# Substitutions in a minibinder against a phosphotransferase IIB subunit

A leucine on a loop of the target lay where both interface helices of a 74-residue minibinder could reach it. The target was the lactose/cellobiose-specific IIB subunit of a Streptobacillus phosphotransferase system. All structures and binding outcomes here were predicted by computer, not measured.

Target sequence: MKVLAVCGSGTGTSMILKTTMKKIVDKGIKIEIDTCTIDELSKKIEGVDIVVCSDKLAPKVDAKDKKLISVKNILDDVEVLEKLNETGLI

Starting binder: SRARRLAERLAGLMEDVALRMRKGEDVVEEGEDILDELRDAVRNAREPYDREYFQDDYDMFEQVVEEHKEKLAD

Structure prediction before any mutation:
């Protein structure tokens, strides 16, 4: 299971998103997690099962045939994990 | 570039404030100050890429600050 977290091009967004994903991995969830900017998405989306982004970024995200989940606050690892579980894929 | 350096400075501030939020500190004023700077950066951006760059961080961080306020109110 591979999850790709997508953020806008800002360095602050990237830093915060990576910290959130690390907290999820530290909880022992057996998923592969990677992050990228929206510009990198088309190159990294191969082999991904789930795409994660913020609610505000979601209209700009082309997840193609992958499952897309969006969250209100990318700092909130609890919300991210809840949305991941709702997909039934983890 | 000047826009890149501003973006990196604001990102560092956002990271610091986000860490303090996770510790339970009240940093609403600090968060709103960062949002004001991001809004100014969007308004002053000369290139569409720079404007989008700062707008993306503003949209993200606005929700971070809003949720922080909601948690403090609980």
């Amino acid at each position: 299971m591979k999850v790709l977290a997508v953020c806008g091009s800002g360095t602050g967004t990237s830093m915060i998103l990576k910290t959130t994903m690390k907290k999820i991995v530290d909880k022992g969830i057996k998923i592969e997690i990677d992050t990228c900017t929206i510009d990198e998405l088309s190159k990294k989306i191969e082999g991904v099962d789930i795409v994660v982004c913020s609610d505000k970024l979601a209209p700009k995200v082309d997840a193609k045939d992958k499952k897309l989940i969006s969250v209100k606050n990318i700092l909130d690892d609890v919300e991210v994990l809840e949305k991941l579980n709702e997909t039934g894929l983890i | 570039s000047r826009a890149r350096r501003l973006a990196e400075r604001l990102a560092g501030l956002m990271e610091d404030v986000a860490l303090r939020m996770r510790k339970g500190e009240d940093v609403v004023e600090e968060g709103e100050d960062i949002l004001d700077e991001l809004r100014d950066a969007v308004r002053n951006a000369r290139e569409p890429y720079d404007r989008e760059y700062f707008q993306d961080d503003y949209d993200m961080f606005e929700q971070v600050v809003e949720e922080h306020k909601e948690k403090l109110a609980d």

That leucine was Leu75. The binder's first helix ran along the target from Thr11 past Met15 and Ile16 to Lys23. Its third helix crossed the target's glycine-rich stretch from Gly8 to Thr13 and continued toward Asn73. Each mutant was made from and compared with the running best, initially the starting binder.

Mutant 1. A11N was predicted to bind much worse. Ala11, in the binder's first helix, had rested against target Thr11, and with asparagine there the binder could not be placed reliably. The spot probably had too little room for a larger side chain.

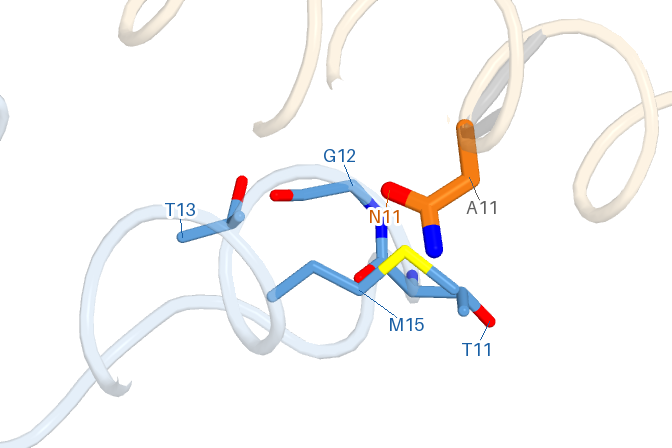
A11N overlaid on the earlier pose, with the old side chain gray, the new one orange and target Thr11, Gly12, Thr13 and Met15 blue. Here and below, any dashes link polar atoms that lie close in one sampled model; the text goes by what most predictions agree on, which may be fewer bonds.

Mutant 2. With D57Y, predicted binding was far worse. Asp57, in the binder's third helix, had touched target Gly10 and hydrogen-bonded to both the backbone and side chain of Thr13. The mutant had no dependable pose. A compact carboxylate suits the backbone amides of a glycine-rich turn, a role that a bulky ring probably could not fill.

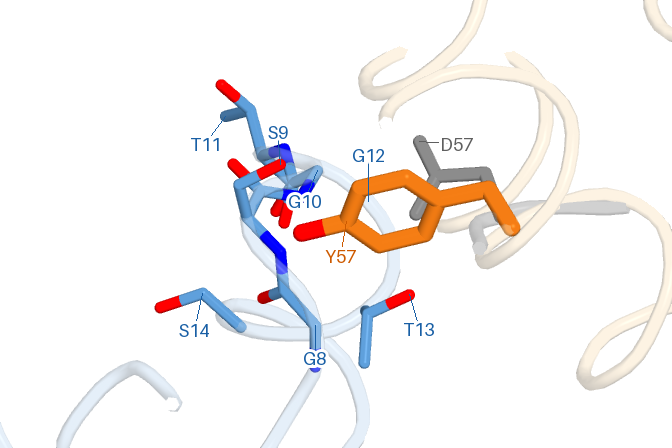
D57Y overlaid on the earlier pose, beside target Gly8 through Ser14.

Mutant 3. E52R was predicted to bind better and became the running best. Glu52, in the third helix, had made no lasting contact with the target, whereas arginine formed a salt bridge with target Asp39. The new charge pair apparently outweighed the loss of binder Asp57's hydrogen bond to the side chain of target Thr13.

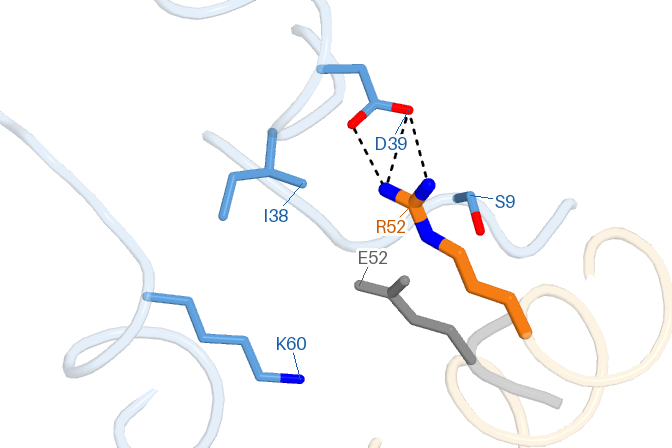
E52R with target Ser9, Ile38, Asp39 and Lys60.

Mutant 4. E15L gave much better predicted binding and was carried forward with E52R. Both glutamate and leucine lay against target Met15 from the first helix, but leucine offered a nonpolar partner, probably sparing the cost of pulling a charge away from water. Nearby, binder Arg22 gained contact with target Thr19 and lost its salt bridge to Asp77.

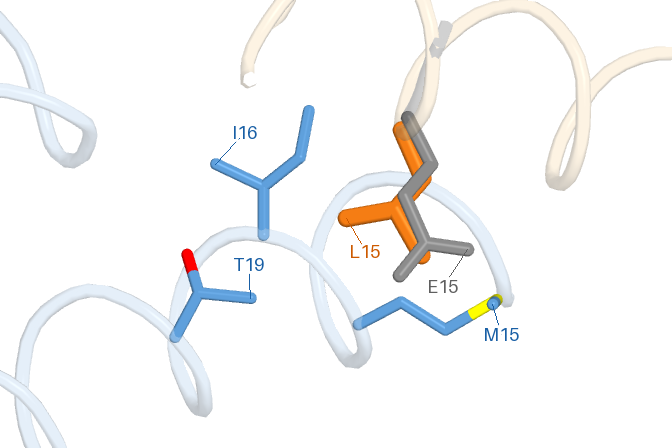
E15L with target Met15, Ile16 and Thr19.

Mutant 5. R52K was expected to bind worse, so arginine stayed. Lysine kept the positive charge but only grazed target Ser9 and Asp39, without the salt bridge. Arginine's longer reach and broad guanidinium group seemed to matter as well as its charge.

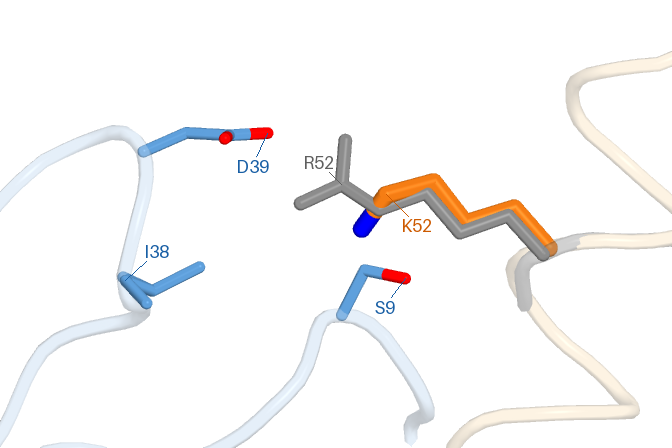
R52K with target Ser9, Ile38 and Asp39.

Mutant 6. For M60R, the prediction was much worse binding. Met60, in the third helix, had nestled among target Thr13, Ile16 and Ile74, and the mutant yielded no trustworthy arrangement of the two proteins. A charged group was probably costly to bury in this largely nonpolar patch.

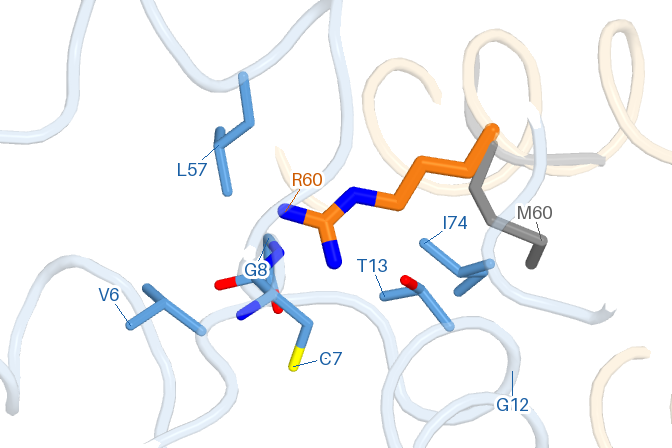
M60R overlaid on the earlier pose, near target Val6, Cys7, Thr13, Leu57 and Ile74.

Mutant 7. R22D was predicted to bind far worse. From the first helix, Arg22 had hydrogen-bonded to target Thr19, Thr20 and the backbone of Leu75, while also leaning on Thr19 and Leu75. Aspartate left the binder's placement uncertain. It removed a positive charge near target Lys23, but was presumably too short, and lacked the hydrogen-bond donors, to maintain that network.

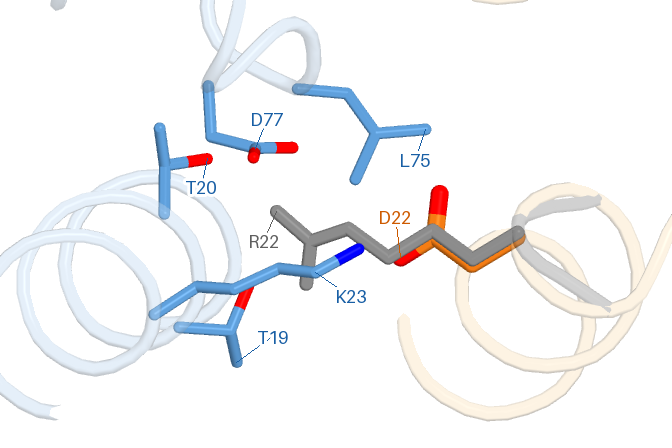
R22D overlaid on the earlier pose, with target Thr19, Thr20, Lys23, Leu75 and Asp77.

Mutant 8. D57Y, now on the binder carrying E52R/E15L, again made predicted binding much worse. Here Asp57 had touched target Gly10 and Gly12 and hydrogen-bonded to the backbone of Gly12 and Thr13. No reliable pose emerged with tyrosine, suggesting that the gains elsewhere could not replace this anchor.

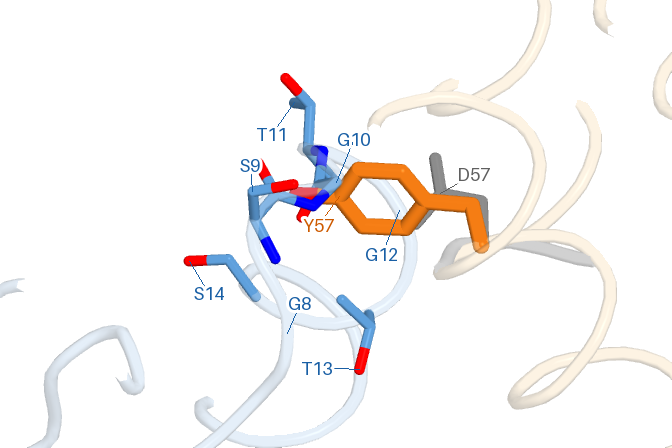
D57Y superimposed on the running best's pose, along target Gly8 through Ser14.

Mutant 9. A11Y was computed to bind much worse. Alanine's contact with target Thr11 gave way to a complex that could not be modelled with confidence. An amide and an aromatic ring had now fared alike here, pointing to size as the likely problem.

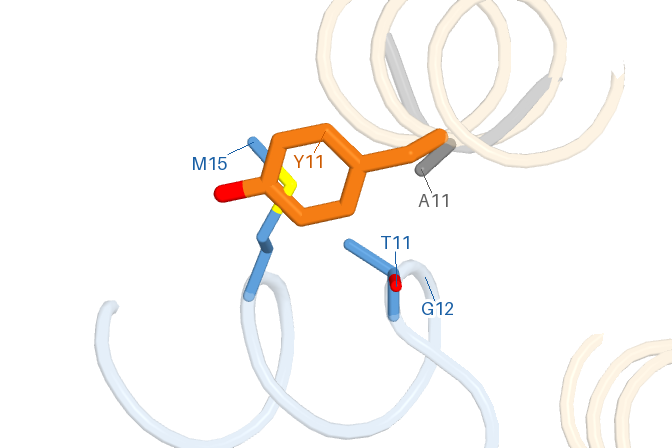
A11Y overlaid on the earlier pose, with target Thr11, Gly12 and Met15.

Mutant 10. Predicted binding was worse with D56L. Asp56, in the third helix, had touched target Gly8 and hydrogen-bonded to the backbone and side chain of Ser9. Leucine kept only the Gly8 contact. Binder Asp57 also shifted from target Gly12 toward Thr13, and binder Met60 exchanged target Ile16 for Ser54. Losing the bonds to Ser9 was the simplest explanation.

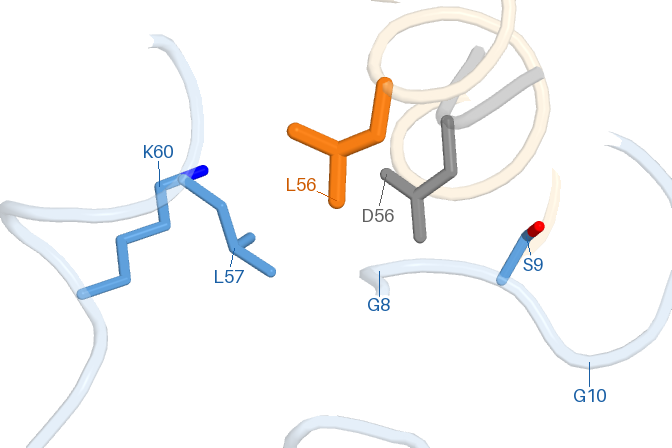
D56L with target Gly8, Ser9, Gly10, Leu57 and Lys60.

Mutant 11. A18L was predicted to bind much worse. Ala18, in the first helix, had fitted against target Ile16 and Leu75, while leucine met only Ile16. Although some contacts formed elsewhere, binder Met14, Leu15 and Met21 lost touch with target Gly12, Met15 and Leu75, respectively. The added bulk seemed to prop the helix away from the surface.

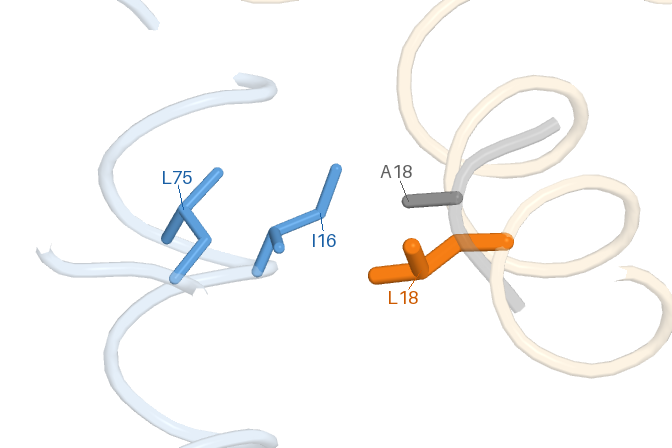
A18L with target Ile16 and Leu75.

Mutant 12. V64W led to far worse modelled binding. Val64, in the third helix, had sat against target Leu75, but tryptophan met Ile16, Asn73 and Ile74 instead. The early part of the first helix gained contacts, while binder Ala18 lost target Ile16 and Leu75, and binder Met21 also lost Leu75. The large ring probably made its own contacts by displacing a better fit.

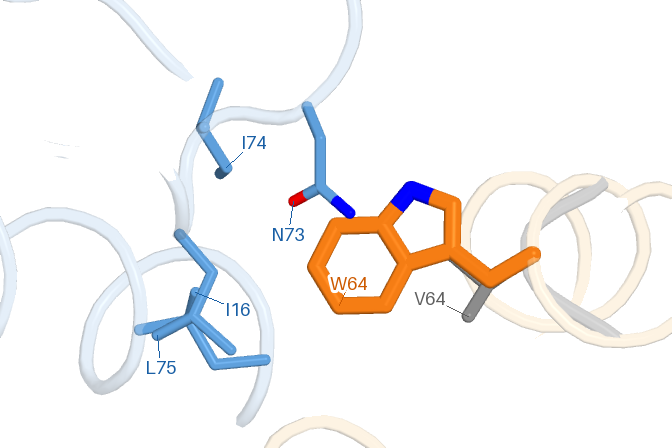
V64W with the old binder overlaid on the new pose, beside target Ile16, Asn73, Ile74 and Leu75.

Mutant 13. R52A was predicted to bind worse. Alanine merely brushed target Ser9 and could not pair with Asp39, although binder Asp57 regained its bond to the side chain of target Thr13. Together with the glutamate and lysine versions, this supported the salt bridge as the source of arginine's advantage.

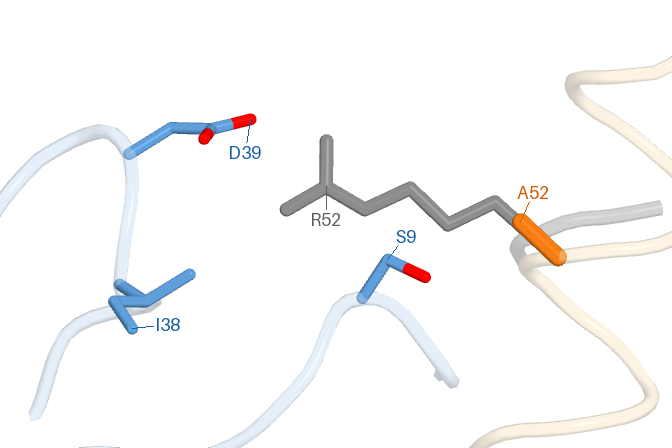
R52A with target Ser9, Ile38 and Asp39.

Mutant 14. With D57A, the binder was expected to bind much worse. Alanine could not reproduce aspartate's hydrogen bonds to the backbone of target Gly12 and Thr13, and no convincing pose was found. Since a small replacement also fared badly, crowding alone was unlikely to explain the tyrosine results. The carboxylate itself appeared to be needed.

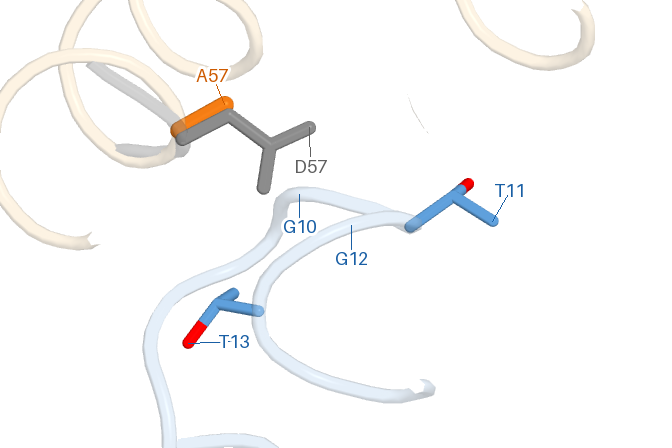
D57A overlaid on the earlier pose, with target Gly10 through Thr13.

Mutant 15. E67G was predicted to bind better and joined E52R/E15L in the running best. Glu67, in the third helix, had touched and hydrogen-bonded to target Asn73, but it also lay near the target's acidic Asp76 and Glu79. Glycine scarcely reached Asn73. Relief from charge repulsion plausibly outweighed the lost contact, though no other replacement tested whether glycine itself mattered.

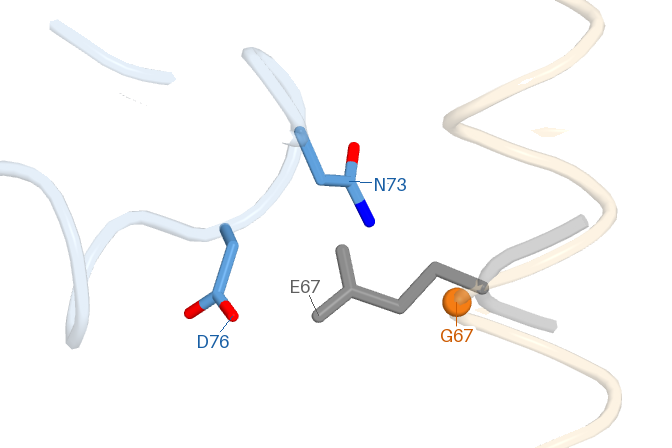
E67G with target Asn73 and Asp76.

Mutant 16. D56G made predicted binding worse. Glycine gave up aspartate's contact with target Gly8 and its bonds to Ser9, leaving only a faint touch on Thr13. Binder Asp57 gained a bond to target Thr13, but binder Arg52 lost its bridge to Asp39 and binder Met60 its contact with Gly12. As with leucine, the missing Ser9 bonds may have unsettled the neighbouring residues.

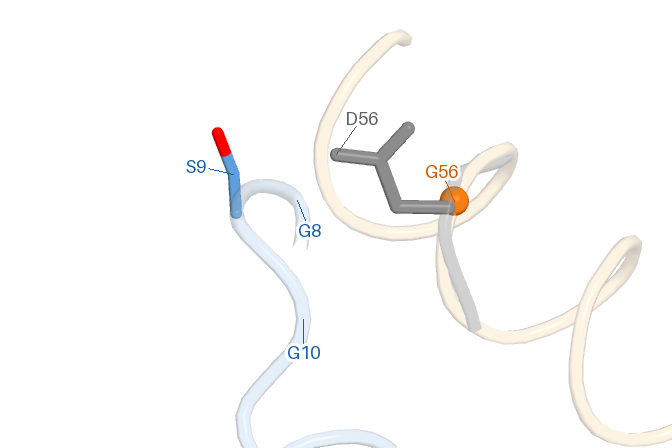
D56G with target Gly8, Ser9 and Gly10.

Mutant 17. D57Y, made this time on the binder carrying E52R/E15L/E67G, was predicted to bind far worse. Asp57 had still held the backbone of target Gly12 and Thr13, and tyrosine once more left the pose unresolved. The preference for aspartate thus held in every background tried.

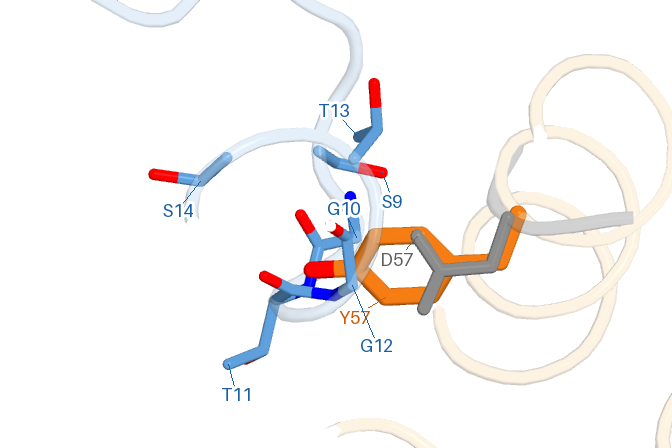
D57Y overlaid on the earlier pose, beside target Ser9 through Ser14.

The best design overall was mutant 15, which carried E15L/E52R/E67G. It was predicted to bind much better than the starting binder, and its interface was modelled with confidence.

Final binder: SRARRLAERLAGLMLDVALRMRKGEDVVEEGEDILDELRDAVRNAREPYDRRYFQDDYDMFEQVVEGHKEKLAD

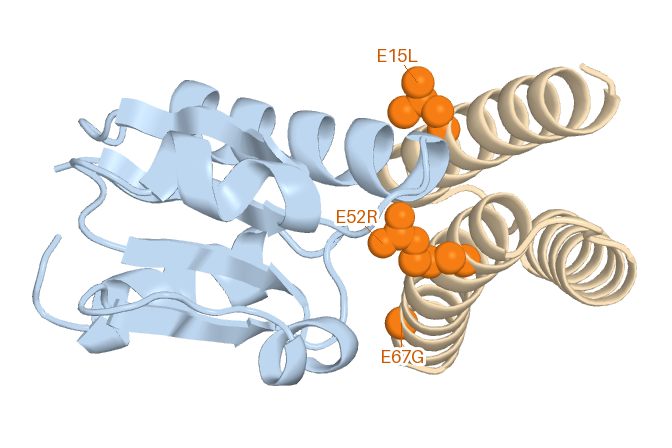
The whole final complex, with the target pale blue, the binder pale orange and the substituted positions 15, 52 and 67 as orange spheres.

The predictions favored a binder that met the target's glycine-rich stretch with short, acidic hydrogen-bond acceptors: Asp57 above all, on the backbone of Gly12 and Thr13, and Asp56 on Ser9. Beside this anchor they favored nonpolar side chains, with binder Leu15 on target Met15, Met60 on Ile16 and Ile74, and Val64 on Leu75. Small alanines suited binder positions 11 and 18, where the first helix lay close to the target. Arginine suited position 22, reaching target Thr19, Thr20 and the Leu75 backbone, and position 52, pairing with target Asp39.

The predictions disfavored extra bulk at binder positions 11, 18 and 64, charge at the nonpolar contacts of positions 15 and 60, and the replacements tried for those aspartates and arginines. They also argued against an acidic side chain at position 67, near target Asp76 and Glu79, even one that made a hydrogen bond.